Side-chain substitutions in an antibody Fv against a Streptomyces ANTAR domain-containing protein

Target, the ANTAR domain-containing protein: MAQPSHSAEPVDVGAGSDPGVELVQLRRAMRSRGTIDLARGVLMAAFALTPENAWTALVMTSQHTNIKLHRVAQQVVDSVGGVPLPQQVQKRLSAAVAHLASVDGEAGPERDGAAPR

Starting Fv: VH: QVQLQESGPGLVKPSETLSLTCTVSGGSISPILSSWIRQPPGKGLEWIGYINIWYFTLYNPSLKSRVTISVDTAKNQFSLNLNSVTAADTAVYYCARRGYNVSPSSGGGQGFDVWGQGTPVTVSS VL: DIVMTQSPLSLPVTPGEPASMSCRSSQSLLSSDGNSYLDWYLQKPGQSPQLLIYLASNRASGVSDRFSGSGSGTNFTLKISRVEAEDVGVYYCMQTFQRPQTFGPGTKVDIK

This is the structural model for those sequences.
């Protein structure tokens, strides 16, 4: 039986908090961290990035789209299941990857594949 | 279980364009790297390039000026075009898919875990 | 480009006995994440390559535990604990540390 992948880190919820609210907040925090880690793995596979560059690509994409990092990560993860990556996220993610390739001294990736007809 | 199958002409004339298609079955094309790899007769393997579902591409520098890789998600296919072929482009051409794991501590990608059967292409007058 | 070399280029084997082969890279394949980005593939006669080992030491799904990979940085070894007849073919290492990905020349394994 599979367990949720987000159970690894306890969250210090402070004294005096309602236990029910603390549990919900703890579960939300664990899910959020797990989603970002999943998205990093997807980007490492999809763009042949190092773990550091996959993190940086997510952050740059979040900054340039003004979409929260967790939501960008969720969109990346959802794309594995066939949900299209939003166009603005795809554009900025590709630009971030191209930037990271130029910093490393390799030719930057370019979006030059043919779109579906 | 995902399966890959190459298709295209087995004989191409010099200076023309080699066009191959890889059809994915048993699953959808994922954002994982969809790659072309070739093997000249009696020689080892050479990576040609890859594309993902978001149209990001990267090509082997030795081929970059002549190669285009594209994807058609509606048909569950990705394709290779290699322009201005010569006898040196005679090879068995494979499509392959790179796996991945979901934990950064284990690395992001796995090797090419699914391969097509390969399609021989001869460049000859 | 990272140049990959393999030795021996030809490896005659006897079924039931162990076998070992090596792969070297012209640059370290060790990433800051602690992994060495080196894969091993087997291409049996008349077949496409199949993945055996990824990230130097991880067996791919469905690969017999007779196969093991080891090494880090620039030196890597593939071992077969007990050779079987279906292990005949050419074994390639491949680096995925930097673009373009490059393969070694292969070690051809044949039954004596």
């Amino acid at each position: 039986m599979a367990q949720p992948s987000h159970s690894a880190e306890p969250v210090d919820v402070g004294a005096g908090s309602d236990p029910g609210v603390e549990l919900v907040q703890l579960r939300r925090a664990m899910r959020s961290r797990g989603t970002i880690d999943l998205a990093r793995g997807v980007l490492m596979a999809a763009f042949a990035l190092t773990p550091e560059n996959a993190w940086t690509a997510l952050v740059m994409t979040s900054q340039h789209t003004n979409i929260k990092l967790h939501r960008v990560a969720q969109q990346v993860v959802d794309s594995v299941g066939g949900v299209p990556l939003p166009q603005q996220v795809q554009k900025r993610l590709s630009a971030a990857v191209a930037h990271l390739a130029s910093v490393d001294g390799e030719a930057g990736p370019e979006r030059d594949g043919a779109a579906p007809r | 279980q995902v399966q890959l199958q190459e298709s295209g002409p087995g004989l191409v004339k010099p200076s023309e364009t080699l066009s191959l298609t890889c059809t994915v079955s048993g699953g959808s094309i994922s954002p994982i790297l969809s790659s072309w790899i070739r093997q000249p007769p009696g020689k080892g393997l050479e990576w040609i390039g890859y594309i993902n579902i978001w149209y990001f591409t990267l090509y082997n520098p030795s081929l970059k000026s002549r190669v285009t890789i594209s994807v058609d998600t509606a048909k569950n296919q990705f394709s290779l075009n290699l322009n201005s072929v010569t006898a040196a482009d005679t090879a068995v051409y494979y499509c392959a898919r790179r796996g991945y794991n979901v934990s950064p501590s284990s690395g992001g990608g796995q090797g090419f875990d699914v391969w097509g059967q390969g399609t021989p292409v001869t460049v000859s007058s | 480009d990272i140049v990959m070399t393999q030795s021996p280029l030809s490896l005659p084997v006897t079924p039931g006995e162990p076998a070992s082969m090596s792969c070297r890279s012209s640059q370290s394949l060790l990433s800051s994440d602690g992994n060495s980005y080196l894969d091993w593939y087997l291409q049996k006669p008349g077949q496409s390559p199949q993945l055996l080992i990824y990230l130097a030491s991880n067996r791919a799904s469905g690969v017999s535990d007779r196969f093991s990979g080891s090494g880090s940085g620039t030196n890597f070894t593939l071992k077969i604990s007990r050779v079987e007849a279906e292990d005949v073919g050419v074994y390639y290492c491949m680096q995925t540390f930097q673009r373009p990905q490059t393969f070694g020349p292969g070690t051809k394994v044949d039954i004596k």

The site centred on the hydrophobic end of a target helix, including A45, A46 and F47, and ran through a short loop to P51 and E52. In the starting model, the heavy-chain CDRs covered the helix end and nearby S79, V80 and V97, while CDR-L1 lay against P51 and E52. Binder residues carry the prefix H: or L: for the heavy or light chain and are numbered sequentially along each chain; unprefixed residues belong to the target.

All structures and outcomes here came from computation, and none was measured in an experiment. Each variant was built on, and compared with, the best design so far, called the baseline.

The paired substitutions L:S31A and L:F97Y gave a predicted gain. In CDR-L1, serine had only grazed P51, whereas alanine packed against it, a reasonable match of methyl group to proline ring. In CDR-L3, phenylalanine had made no steady contact, and tyrosine just reached T50. H:I32 and H:N52 also picked up packing on A46, while H:P31 left V80 and hydrogen bonds from L:S32 to E52 and from L:R99 to the F47 backbone disappeared. Neither substitution could be credited alone, and both entered the baseline.

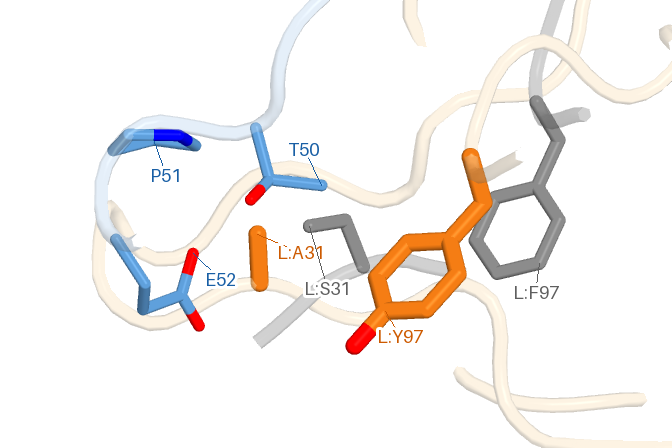
L:S31A and L:F97Y near T50, P51 and E52, with old side chains in gray, new ones in orange and target residues in blue. Here and below, any dashes link polar atoms that lie close in one sampled model; the text counts only contacts that most of the models share.

H:I53F, in CDR-H2, produced a predicted loss. Isoleucine had brushed S79 and V80, and phenylalanine packed on both. The pose shifted, and H:F56 gained contact with V97. The added packing did not explain the loss, although the shift suggested that the ring was awkward to accommodate. H:I53 was retained.

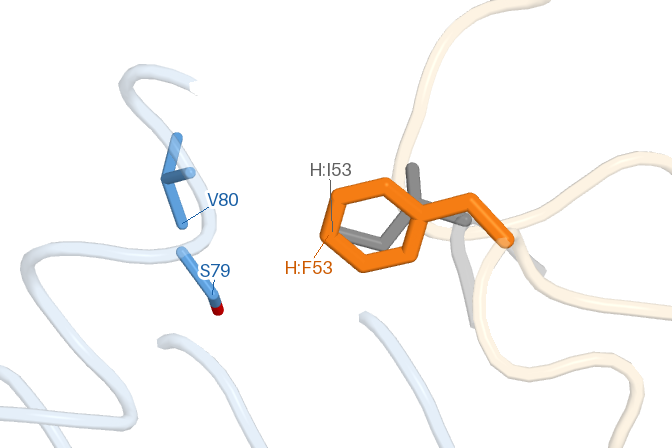
H:I53F beside S79 and V80.

A predicted loss followed H:L33F in CDR-H1. Leucine had packed on A46, but phenylalanine rested on A45 instead, in a shifted pose where H:Y50 hydrogen-bonded to the A46 backbone. The rigid ring probably fitted this helix end less well, and leucine stayed.

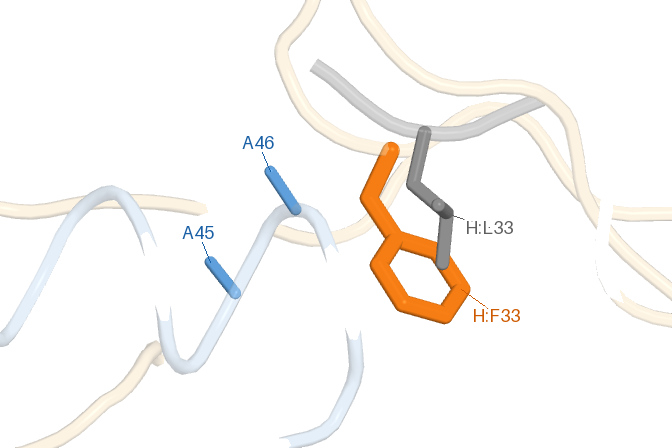
H:L33F with A45 and A46.

H:N52K, in CDR-H2, caused a large predicted loss and was discarded. Asparagine had packed on A46 and hydrogen-bonded to its backbone. With lysine, no pose could be modelled reliably, so there were no new contacts to interpret. A short amide suits the exposed carbonyls at a helix end, and a long, charged side chain plausibly could not take its place.

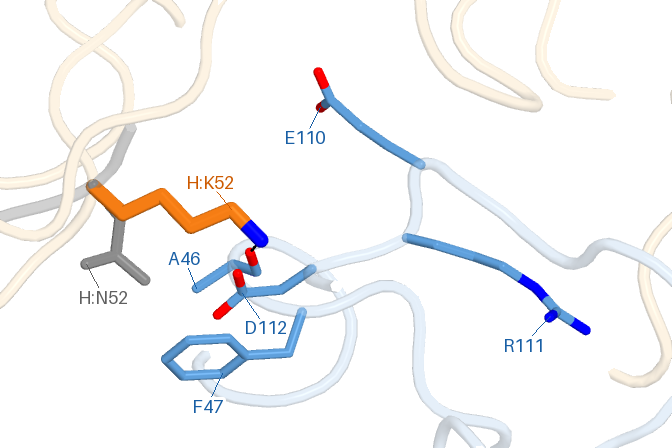
H:N52K with A46, F47, E110, R111 and D112.

L:R99H, in CDR-L3, brought a large predicted gain. Arginine had been in only marginal contact with A101, whereas histidine packed on it. The pose shifted, bringing H:L33 onto F47, H:F56 onto V97 and H:R98 onto A48. The compact, mostly neutral ring may have suited the nonpolar surface better and let the heavy chain settle more closely. This variant became the baseline.

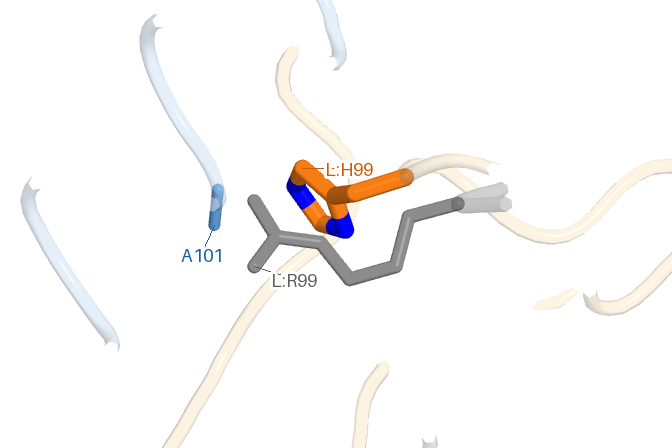
L:R99H next to A101.

With L:Y37F, in CDR-L1, the result was a predicted gain. Tyrosine had packed on M44 and P51; phenylalanine kept both and added T50, although L:S32 lost its packing on E52. The tyrosine hydroxyl had shown no hydrogen bond to the target, so removing it probably spared a polar group an unrewarded burial. The substitution was carried forward.

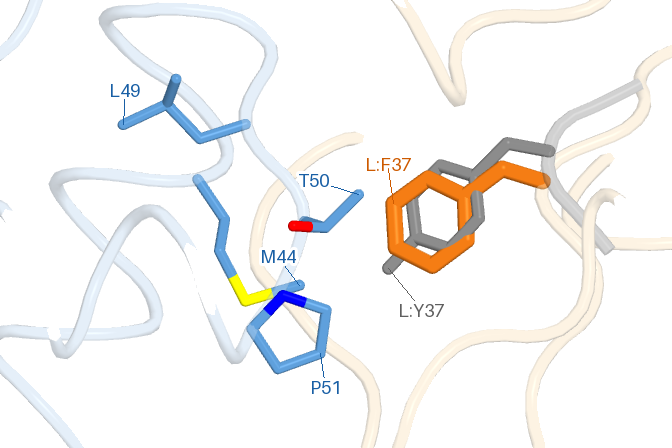
L:Y37F with M44, L49, T50 and P51.

H:G107L, in CDR-H3, left the prediction essentially unchanged. Glycine had skimmed G41 and M44, and leucine only skimmed M44. The added hydrophobic bulk apparently found nothing to fill, and the baseline kept glycine.

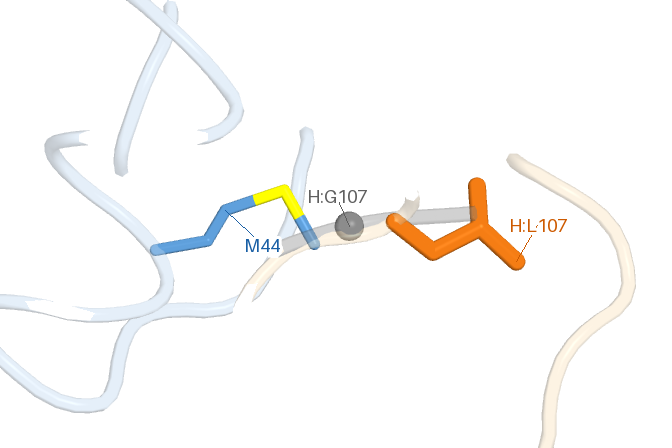
H:G107L near M44.

H:P104G, in the same loop, also made no appreciable predicted difference. Proline had made glancing contact with L38, and glycine had no steady partner. Neither that contact nor the rigidity of proline seemed to matter much. The substitution was not adopted.

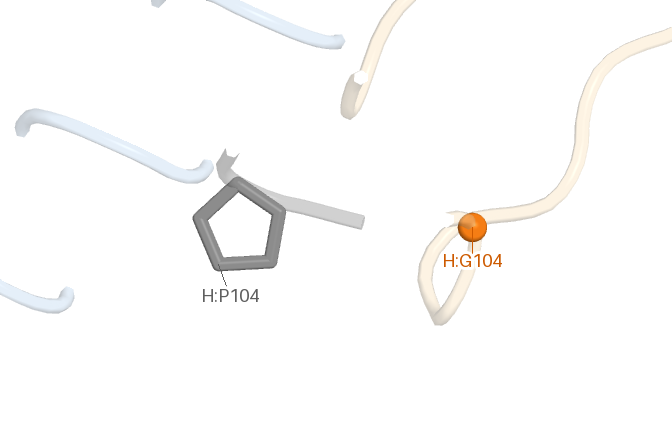
H:P104G, with the old binder laid onto the new pose and no target residue close enough to be drawn.

Together, H:L33Y and L:D33K gave a predicted loss. H:L33 had packed on F47, whereas tyrosine lay on A46 and A48. In CDR-L1, lysine packed on P51 just as aspartate had, and formed no salt bridge with neighbouring E52. Losing the F47 contact may have contributed, but the effect of the charge reversal could not be separated from it. Both were dropped.

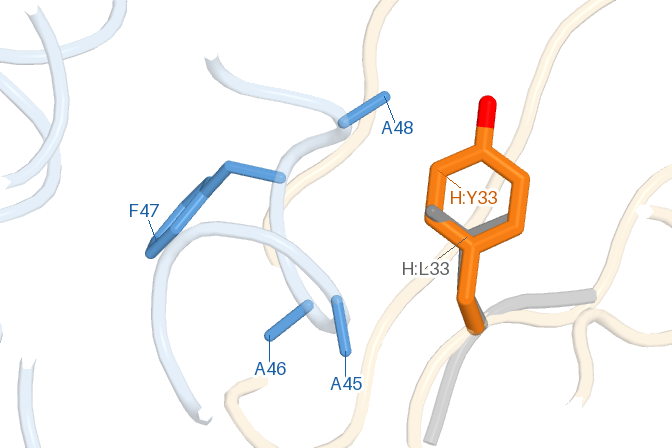
H:L33Y among A45, A46, F47 and A48.

The combination of H:L33V and H:N52S led to a large predicted loss. Valine packed on A46 in place of F47, while serine preserved both the packing on A46 and the hydrogen bond to its backbone. The pose shifted, and H:R98 left A48. Two shorter side chains may have underfilled the space around the helix end, though neither could be blamed individually. Keeping the hydrogen bond was evidently not enough, and the baseline stood.

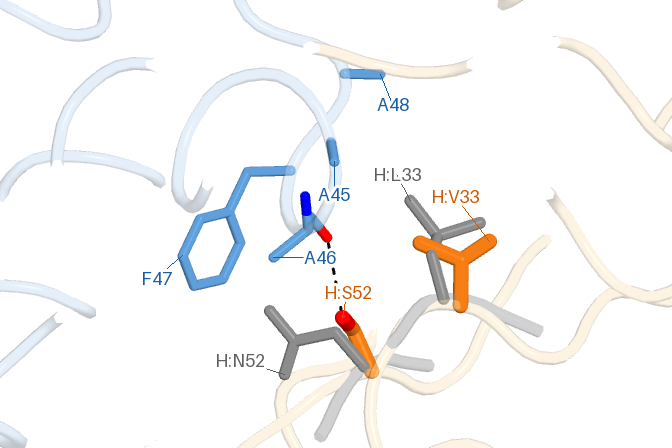
H:L33V and H:N52S with A45, A46, F47 and A48.

For H:I32F, in CDR-H1, the outcome was a predicted loss. Phenylalanine kept the isoleucine's contacts with A45 and A46 and extended to V80. Around it, however, H:L33 moved from F47 to A46, H:N52 stopped packing on A46, and H:W54 lost V42. The ring seemed to gain its extra reach at the expense of its neighbours, and it was not kept.

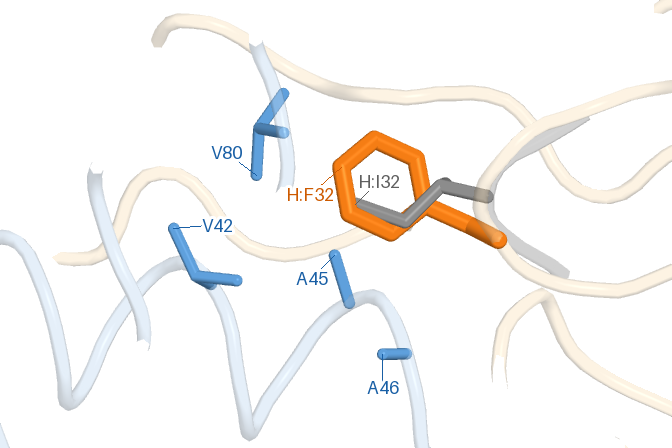
H:I32F with V42, A45, A46 and V80.

H:F56Q combined with L:Q98W produced a large predicted loss. In CDR-H2, phenylalanine had spanned F47, S94, V97 and A98. Glutamine still packed on F47 and S94 and hydrogen-bonded to S94, but no longer covered V97 or A98. In CDR-L3, the change to tryptophan exchanged packing on D104 for packing on R111. The pose shifted, with H:L33 gaining A46 and H:R98 losing A48. Uncovering the hydrophobic patch was a plausible cause, but the tryptophan could also have contributed. Neither substitution was retained.

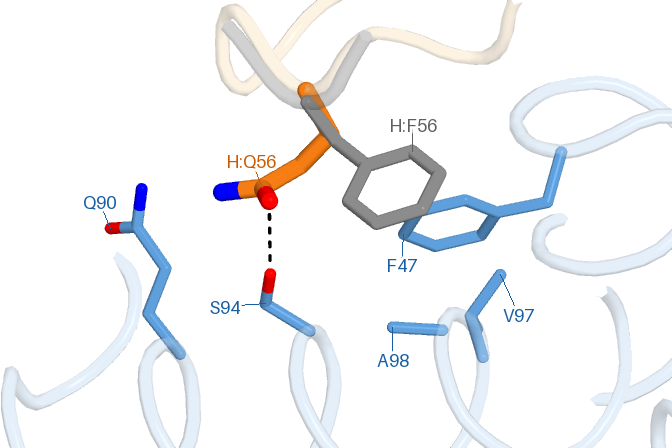
H:F56Q with F47, Q90, S94, V97 and A98.

L:A31D resulted in a large predicted loss. Aspartate packed on P51 as alanine had, but the pose shifted. H:L33 gained A46, while H:R98 left A48 and hydrogen bonds were lost between H:W54 and S79 and between the L:S32 backbone and E52. A carboxylate against proline and close to acidic E52 was probably unfavorable, through both desolvation and repulsion. Alanine remained in the baseline.

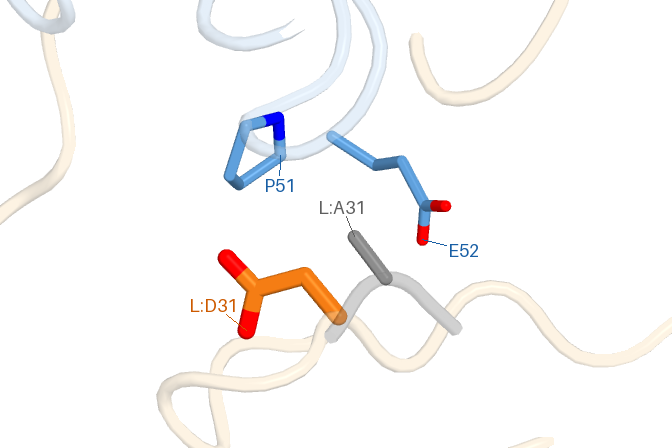
L:A31D beside P51 and E52.

H:Y50N, in CDR-H2, registered a predicted loss. Tyrosine had packed on F47 and hydrogen-bonded to its backbone, whereas asparagine made no steady contact, presumably being too short. In the shifted pose, H:L33 lost F47, H:L58 lost A101 and H:R98 lost A48. New packing of H:Y100 on G41 and H:V102 on L38 did not compensate, and tyrosine was kept.

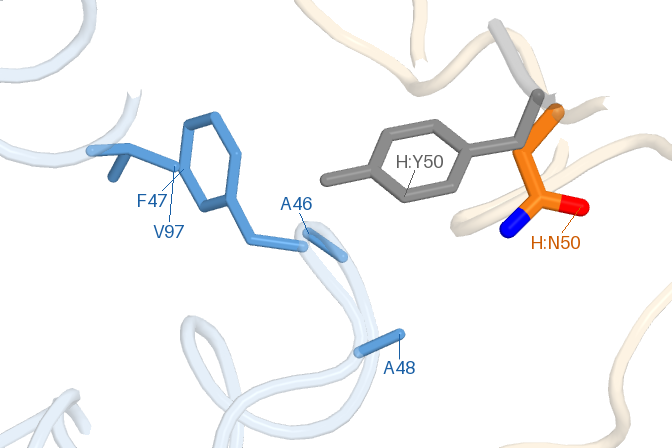
H:Y50N with A46, F47, A48 and V97.

H:I32L was about neutral in the prediction. Leucine held A46 but not A45, and L:S32 regained packing on E52. Set beside H:I32F, this suggested that the position tolerated a different aliphatic shape more readily than an aromatic ring. The baseline kept isoleucine.

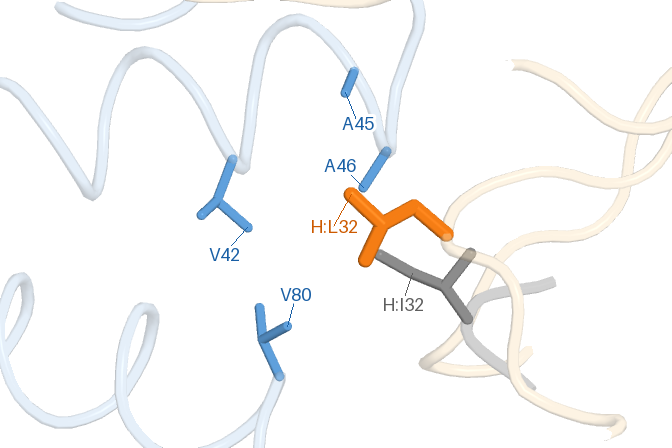
H:I32L with V42, A45, A46 and V80.

No clear predicted change came from L:F37L. Leucine packed only on T50, giving up M44 and P51, and H:L33 lost F47. The thinner contacts did not explain the level result, but it fitted the idea that the advantage over tyrosine came from removing the hydroxyl. Phenylalanine stayed.

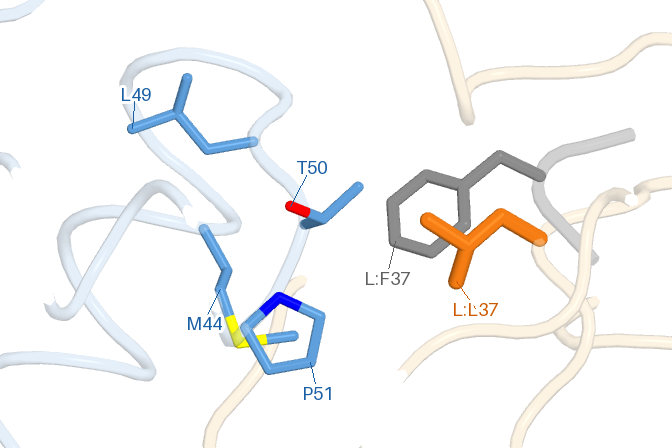
L:F37L with M44, L49, T50 and P51.

H:V102I, in CDR-H3, yielded neither a predicted gain nor a loss. Valine had lightly touched L38, and isoleucine touched L38 and V77 just as lightly. H:L33 again lost F47, so that contact alone was apparently not decisive. The position seemed too peripheral for an extra carbon to matter, and valine was retained.

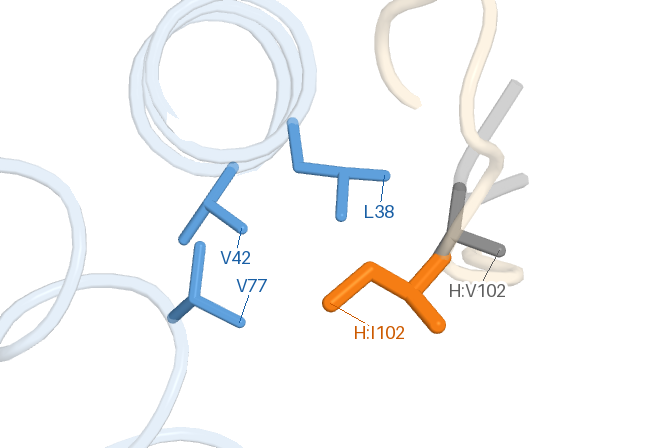
H:V102I near L38, V42 and V77.

The best design overall carried L:S31A, L:Y37F, L:F97Y and L:R99H with the original heavy chain. It showed a large predicted gain over the start, and its interface was modelled with confidence.

Final Fv: VH: QVQLQESGPGLVKPSETLSLTCTVSGGSISPILSSWIRQPPGKGLEWIGYINIWYFTLYNPSLKSRVTISVDTAKNQFSLNLNSVTAADTAVYYCARRGYNVSPSSGGGQGFDVWGQGTPVTVSS VL: DIVMTQSPLSLPVTPGEPASMSCRSSQSLLASDGNSFLDWYLQKPGQSPQLLIYLASNRASGVSDRFSGSGSGTNFTLKISRVEAEDVGVYYCMQTYQHPQTFGPGTKVDIK

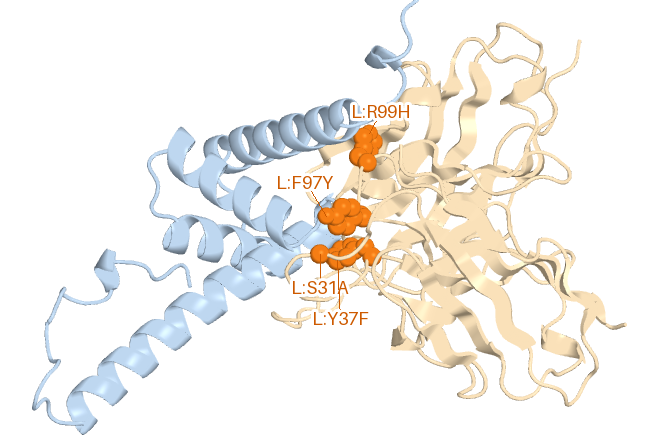
The whole final complex, with the target in pale blue, the binder in pale orange and the side chains that differ from the start as orange spheres.

Against this target, the predictions favored a closely fitted, mostly hydrophobic surface around A45, A46 and F47, with hydrogen bonds to the backbone there. That meant tyrosine at H:50, asparagine at H:52, leucine at H:33 and isoleucine or leucine at H:32. H:F56 covered F47, V97 and A98, supporting an aromatic residue there, although it was replaced only as part of a pair. H:W54 packed broadly from V42 to Q90 and hydrogen-bonded to S79 and Q90, while H:R98 and H:Y100 packed on A45; these roles rested on modelled contacts alone.

On the light chain, the predictions favored histidine over arginine at L:99 against A101, and phenylalanine or leucine over tyrosine at L:37 by T50. Alanine at L:31 against P51 and tyrosine at L:97 against T50 were favored as a pair. The changes to avoid were aromatic bulk at H:32, H:33 or H:53, lysine at H:52, a short side chain at H:50, shortening H:33 and H:52 together, and an acid at L:31. The substitutions tried at H:102, H:104 and H:107, on the edge of the site, made little predicted difference.